The target is [ribosomal protein bS18]-alanine N-acetyltransferase from Gammaproteobacteria.

Target sequence: MLSTRQAKVADLPTIVANEQAAYPFPWSEAMLRDSLSSQYLFWAVCSAEQQLVGHLIAQPVLDECHLLNVCLHPKVQGNGYGRALLEQWLQWSQSAGCTHLWLEVRQSNIVAERLYRSLGFQRQALRKNYYQAGPLREDGWVMSKHLDAVI

Starting minibinder sequence: MDKKVEKVLEQIEIAEERIKNPPPTEGGEPAPYDASNEDFKELFKKLLKRYFKILEKAIKEAQ

Folding the sequences together gives this model.
Amino acid sequence: MLSTRQAKVADLPTIVANEQAAYPFPWSEAMLRDSLSSQYLFWAVCSAEQQLVGHLIAQPVLDECHLLNVCLHPKVQGNGYGRALLEQWLQWSQSAGCTHLWLEVRQSNIVAERLYRSLGFQRQALRKNYYQAGPLREDGWVMSKHLDAVI
Amino acid sequence: MDKKVEKVLEQIEIAEERIKNPPPTEGGEPAPYDASNEDFKELFKKLLKRYFKILEKAIKEAQ
Repeated sequence: MLSTRQAKVADLPTIVANEQAAYPFPWSEAMLRDSLSSQYLFWAVCSAEQQLVGHLIAQPVLDECHLLNVCLHPKVQGNGYGRALLEQWLQWSQSAGCTHLWLEVRQSNIVAERLYRSLGFQRQALRKNYYQAGPLREDGWVMSKHLDAVI
Repeated sequence: MDKKVEKVLEQIEIAEERIKNPPPTEGGEPAPYDASNEDFKELFKKLLKRYFKILEKAIKEAQ
């Protein structure tokens, strides 16, 4: 259904638009452009019609991989595609030799946290006031998962 | 310095930065590092110990 490939500079206008459609406080174009450098895993997520409908940005380092950003356009949300995308990232991380995966999630995003828990992530620490929530701030969970480095 | 050890040091610095100042996965402006957060501070201390062991192993392998 959805496919992934390495993001390209030509993808940036659509990636920026998808961020803006999905989030009240999207990543800036500069942050997204910087993520195209070789130190990041940056996937473009495409529909069967080859429309770019999402992206995933992660940073492998040491035996770790850090999920930094994951986005699906609202029109494709709610179809299990988020789980499928994360499962592909888990498989990639294992193949790359990563054994510790990290992510952050805002405390109120119960749906995302349940998804991460169903994939074996566990809370590790609370970050107080980490996320913007309009004029206020919201706590976030640091979550991690161990992987066996077996292919 | 051994090239493998230099690479491990560079990777540790990147890992520390990702833990200390990650961009939020759901967008928004991240908060600055808060040294008063005791729960996170304890996690970070554990991670630093882990990274130090990784460095020690690389140094021993370079001997």

All structures and binding effects described here are inferred by computation, not observed in experiments.

The first mutant has isoleucine in place of Leu47, in the binder's second helix, and its predicted affinity is higher than that of the starting design. Both side chains rest against target Trp102, so the β-branched isomer may simply fit the indole ring better. Elsewhere, binder Ala15 reaches target Leu62, and the backbone of binder Glu29 gains a hydrogen bond to target Gln132. This mutant becomes the current lead.

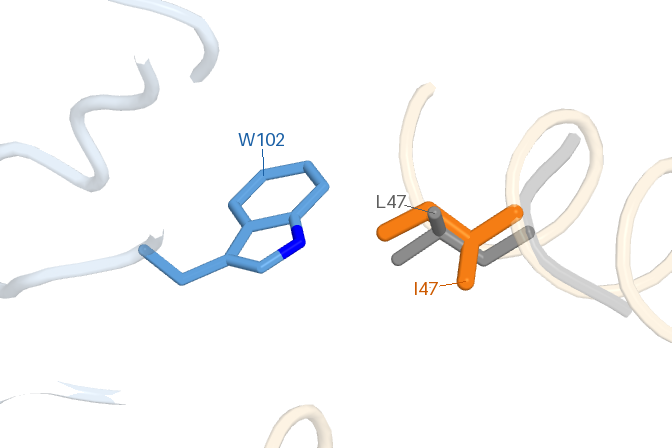
Isoleucine (new side chain, orange) in place of Leu47 (old side chain, gray), with target Trp102 in blue. Throughout, dashed lines are the polar contacts of just the one model drawn; the description keeps to bonds found in a majority of the models.

Glycine in place of Pro24, in the loop between the binder's helices, is favored by the calculation. The proline's packing against target Tyr130 and Tyr131 disappears, while the backbone hydrogen bond to target Trp27 survives. Binder Thr25 and Glu26 gain hydrogen bonds to the target backbone at Leu68 and Arg106, respectively, suggesting that flexibility here lets the neighbors settle. Gly24 is carried forward.

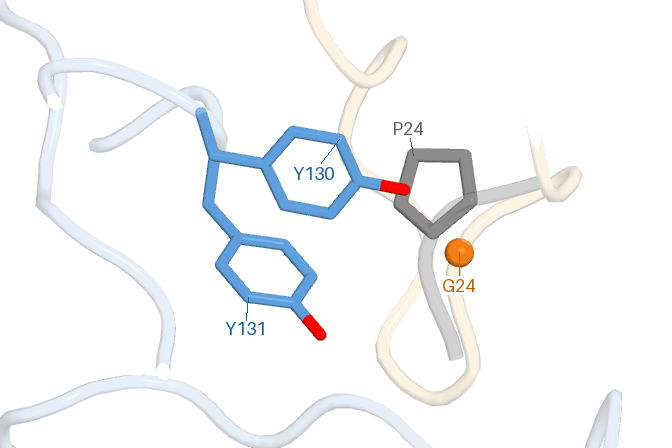
Glycine in place of Pro24, with target Tyr130 and Tyr131.

With glutamine in place of Glu29, further along the loop, predicted affinity is essentially unchanged. Either residue bonds to target Arg137 through its own backbone, which may be why the charge matters little. The current lead stays.

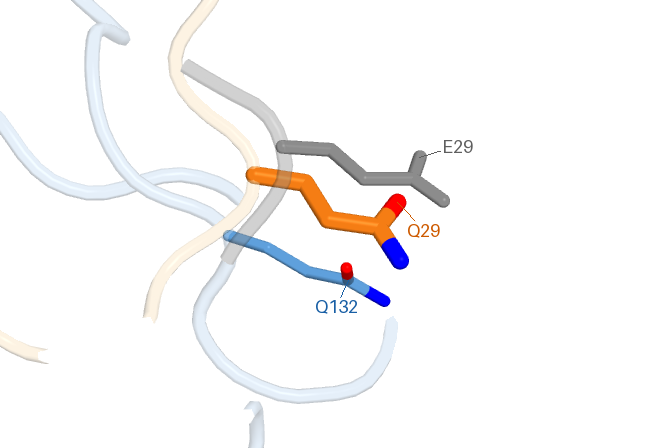
Glutamine in place of Glu29, with target Gln132.

Asparagine in place of Gln11, in the first helix, is expected neither to help nor to hurt. The shorter amide still lies against target Val61 and Leu62 but loses the hydrogen bond to the latter's backbone. That bond appears dispensable, though Gln11 is retained.

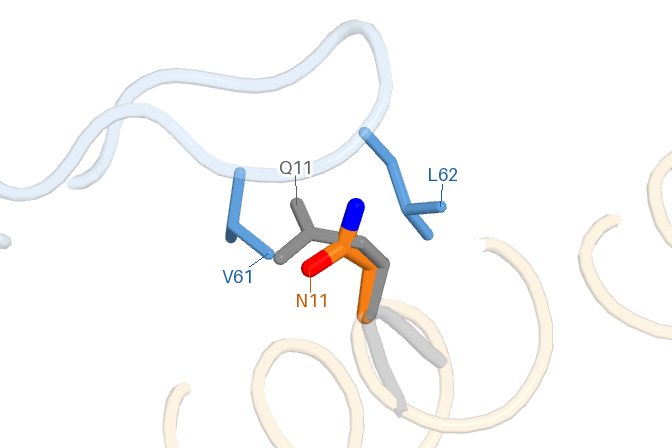
Asparagine in place of Gln11, beside target Val61 and Leu62.

Aspartate in place of Asn37, late in the loop, leaves predicted affinity about level. The residue's hydrogen bond moves along the target backbone from Leu126 to Lys128, apparently an even exchange, and binder Arg18 loses contact with target Gln59. The current lead is unchanged.

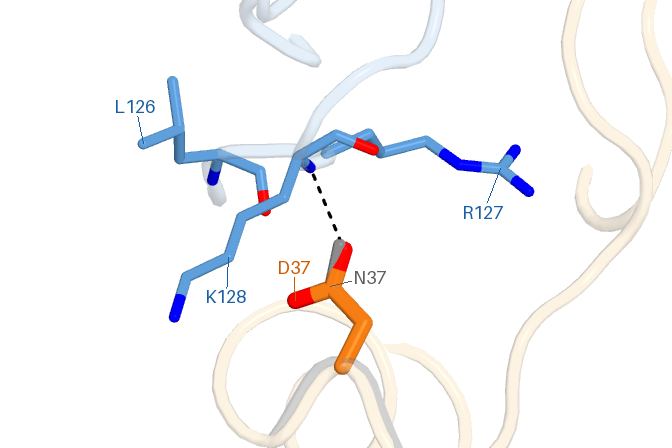
Aspartate in place of Asn37, with target Leu126, Arg127 and Lys128.

Tyrosine in place of Asp39, early in the second helix, is strongly disfavored by the calculation. The aspartate sits against target Ala125 and hydrogen-bonds to the backbone of target Leu126. The mutant cannot be placed reliably on the target, so its contacts are unknown, but an aromatic ring may be too bulky for this spot. Asp39 stays.

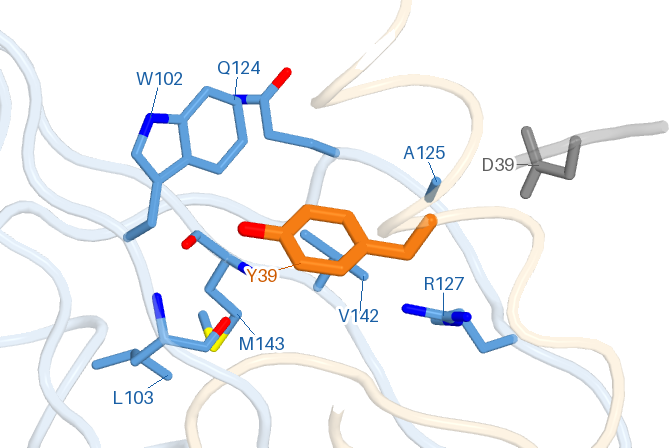
Tyrosine in place of Asp39, overlaid on the earlier design's pose, with target residues including Gln124, Ala125 and Arg127.

The next mutant combines glycine in place of Ala15, in the first helix, with aspartate in place of Glu26, in the loop; its predicted affinity is lower. Alanine packs against target Val61 and Leu62, whereas glycine only grazes Val61. The aspartate preserves the salt bridge to target Arg106 and the hydrogen bond to target Asn109, but not the bond to the Arg106 backbone. The missing methyl group, a less stable helix or the shorter acid could each be responsible, and neither mutation is kept.

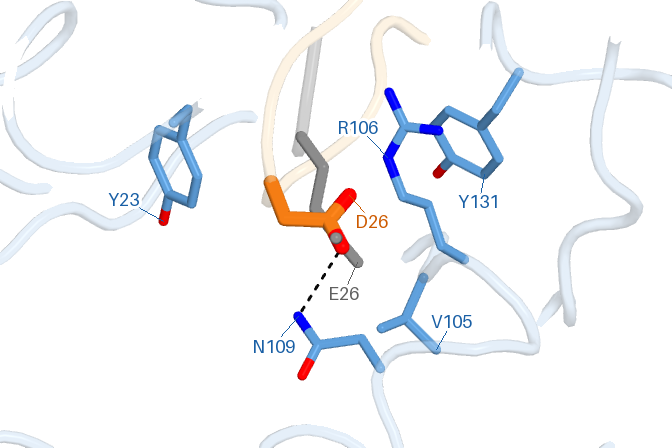
Aspartate in place of Glu26, with target residues including Tyr23, Arg106 and Asn109.

Leucine in place of Arg50, in the second helix, is expected to hurt greatly. The arginine forms salt bridges with target Asp63 and Glu64 and leans on target His100. No dependable binding mode emerges for the mutant, plausibly because a hydrocarbon side chain cannot complement this acidic patch. The current lead keeps its arginine.

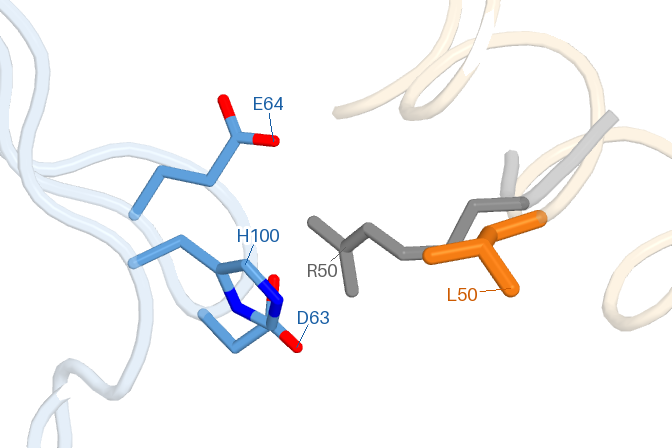
Leucine in place of Arg50, overlaid on the earlier design's pose, with target Asp63, Glu64 and His100.

With methionine in place of Gly27 in the loop and arginine in place of Phe40 in the second helix, predicted affinity is far lower. The glycine lightly brushes target Phe25, Trp27, Arg106 and Tyr131, while the phenylalanine covers target Ala125, Arg127 and Val142. The mutant's position on the target is uncertain. Methionine may crowd the loop, or the new positive charge may be repelled by target Arg127, but the effects cannot be separated. Both mutations are dropped.

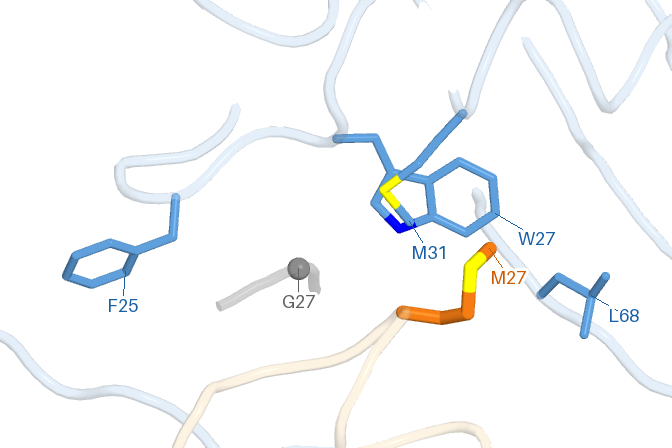
Methionine in place of Gly27, overlaid on the earlier design's pose, with target Phe25, Trp27, Met31 and Leu68.

Asparagine in place of Glu29 together with aspartate in place of Asn37, both in the loop, is expected to help. Binder Asn29 keeps the backbone bond to target Arg137 and adds a hydrogen bond to target Gln132, while binder Asp37 again switches to the backbone of target Lys128. Binder Pro23 gains a backbone bond to target Trp27 as binder Pro22 loses one to target Tyr130. Because Asp37 alone made no clear difference, the gain probably depends on Asn29, perhaps in concert with Asp37. Glutamine at position 29 brought no gain, which points to the shorter amide's geometry more than to removal of charge. Both mutations enter the current lead.

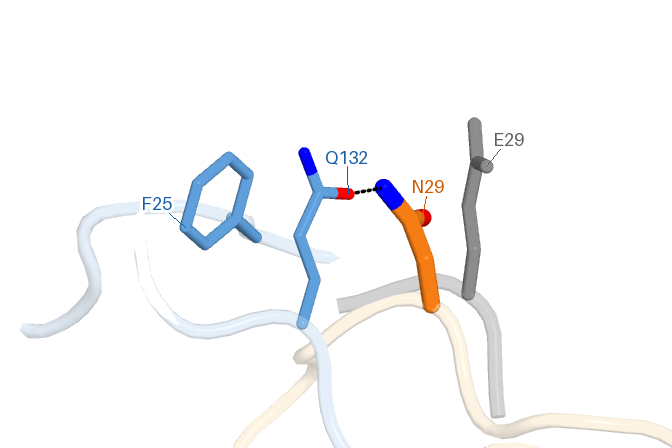
Asparagine in place of Glu29, with target Phe25 and Gln132.

Valine in place of Ile19, late in the first helix, is neither favored nor disfavored. The smaller side chain gives up packing against target His66 and Trp102, but the backbone still bonds to target Arg127. That packing seems to contribute little, and the current lead remains as it is.

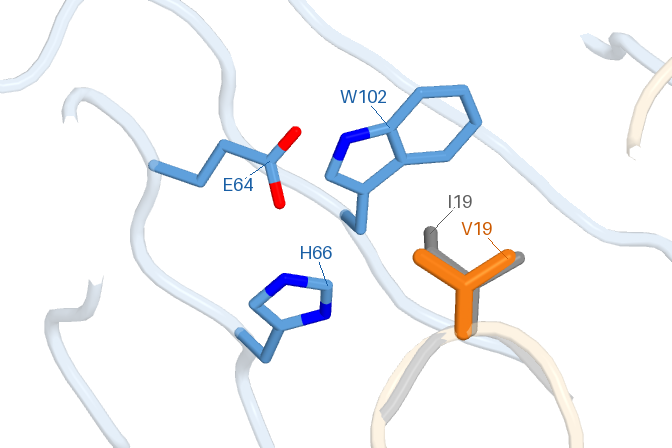
Valine in place of Ile19, with target Glu64, His66 and Trp102.

Glutamine in place of Glu26, in the loop, lowers predicted affinity. The amide still touches target Tyr23 and bonds to target Asn109, but it loses the salt bridge, packing and backbone bond with target Arg106. Since the two side chains are nearly the same size, the negative charge is the likely difference. Glu26 is retained.

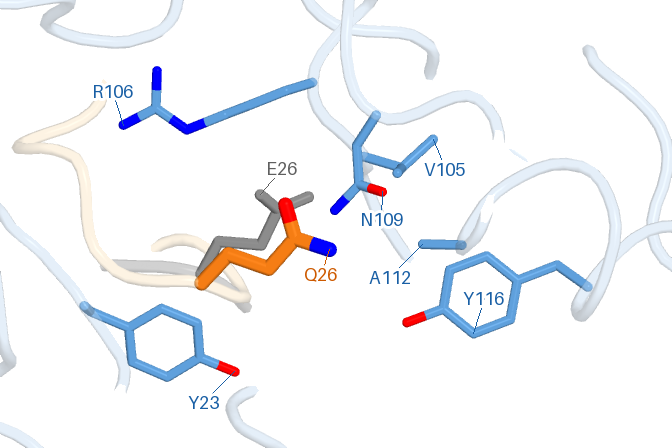
Glutamine in place of Glu26, with target residues including Tyr23, Arg106 and Asn109.

For proline in place of Tyr33, also in the loop, predicted affinity is much lower, and the mutation is set aside. Both residues merely skim target Arg127, so their own contacts do not explain the result. Proline may distort the loop, as backbone bonds vanish between binder Pro23 and target Trp27 and between binder Gly28 and target Gln132.

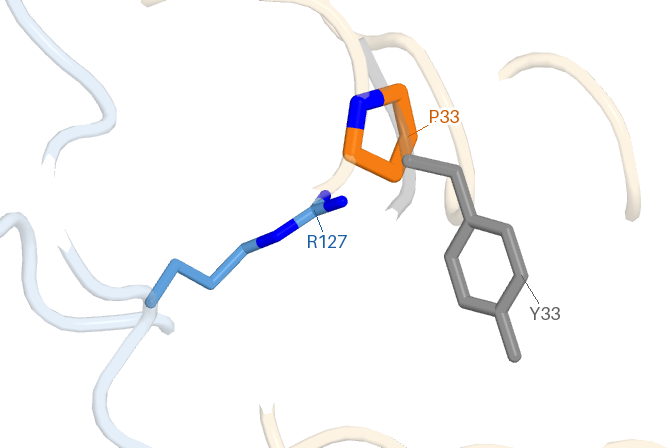
Proline in place of Tyr33, near target Arg127.

A second-helix mutant with glutamine in place of Asp39 and asparagine in place of Tyr51 is heavily disfavored by the calculation. The glutamine reproduces the aspartate's contacts with target Ala125 and Leu126. The asparagine, however, hardly reaches target Leu62 and Glu64, where tyrosine packs against both and hydrogen-bonds to the acid. Binder Gln11 and Ala15 also lose interactions with target Leu62. Removal of the ring is the more plausible cause, although no mutant isolates it. Neither mutation is adopted.

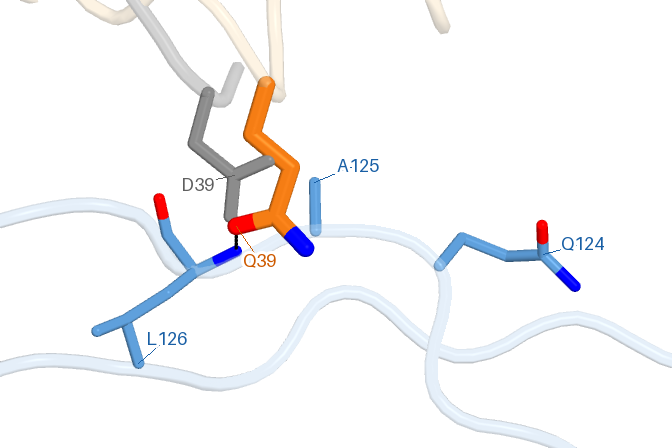
Glutamine in place of Asp39, with target Gln124, Ala125 and Leu126.

Isoleucine in place of Gln11, in the first helix, is expected to hurt severely. Glutamine lies against target Val61 and Leu62 and bonds to the Leu62 backbone, whereas the mutant yields no trustworthy arrangement with the target. Asparagine was tolerated without that bond, so its loss is an unlikely explanation by itself. Isoleucine's β-branched shape or lack of polarity may be the difficulty. Gln11 stays.

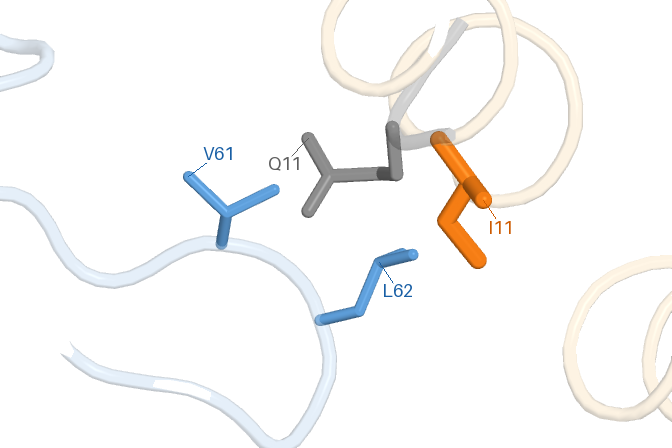
Isoleucine in place of Gln11, with target Val61 and Leu62.

Asparagine in place of Pro22 and glutamate in place of Asp37, both in the loop, together give far lower predicted affinity. The asparagine keeps contact with target Glu104 and adds a backbone bond to target Tyr130, while the glutamate keeps the bond to target Lys128 and adds a salt bridge to target Arg127. These contacts do not account for the drop. Nearby, however, binder Pro23 and Gly24 lose their bonds to target Trp27, and binder Thr25 trades its backbone bond with target Leu68 for bonds to target Glu104 and Tyr116. Either mutation may have shifted the loop, and neither is kept.

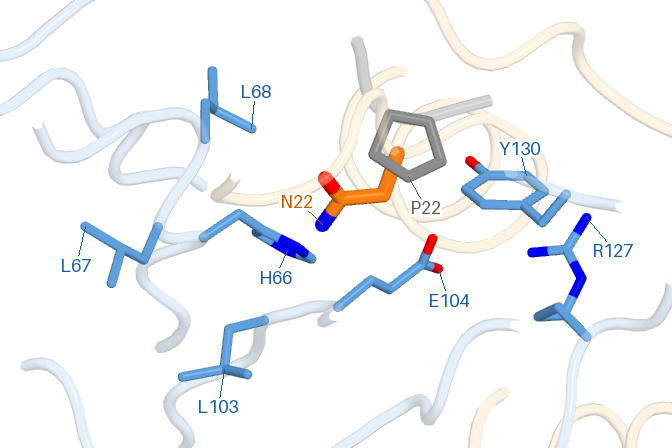
Asparagine in place of Pro22, with target residues including Leu68, Glu104, Arg127 and Tyr130.

The best design overall carries glycine in place of Pro24, asparagine in place of Glu29, aspartate in place of Asn37 and isoleucine in place of Leu47. Its predicted affinity is far higher than that of the starting design, and its interface is modelled with confidence.

Final sequence: MDKKVEKVLEQIEIAEERIKNPPGTEGGNPAPYDASDEDFKELFKKILKRYFKILEKAIKEAQ

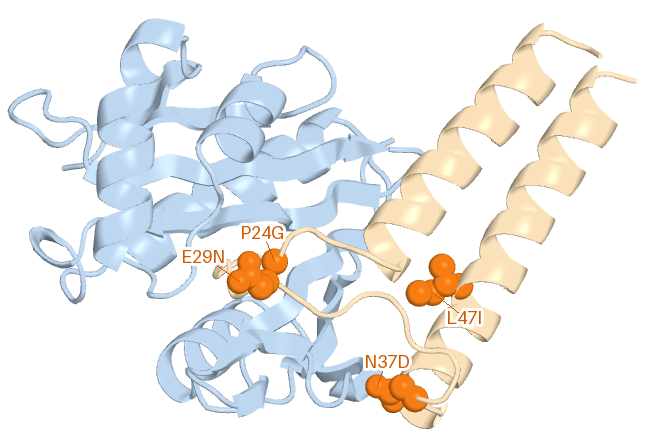
The whole final complex, with the target pale blue, the binder pale orange and the side chains that differ from the start as orange spheres.

Against this target, the predictions favor a binder whose helices cover the nonpolar surfaces at target Val61, Leu62, Trp102 and Val142 while its loop supplies hydrogen bonds. In the helices, they prefer isoleucine to leucine at 47, arginine at 50 facing target Asp63 and Glu64, and an amide at 11, with valine tolerated at 19. Binder Ala15, Phe40 and Tyr51 also appear worth preserving, although each was changed only alongside another mutation. In the loop, the calculation favors a flexible glycine at 24, glutamate at 26 to pair with target Arg106, and asparagine at 29 to reach target Gln132, accompanied by aspartate at 37.

The predictions argue against a bulky ring at binder position 39, isoleucine at 11, proline at 33 and removal of the charge at 26 or 50. Paired mutations also suggest caution in replacing binder Pro22 or Gly27. An added local contact, even a salt bridge, need not raise predicted affinity if the loop loses its backbone bonds to target Trp27 and Leu68.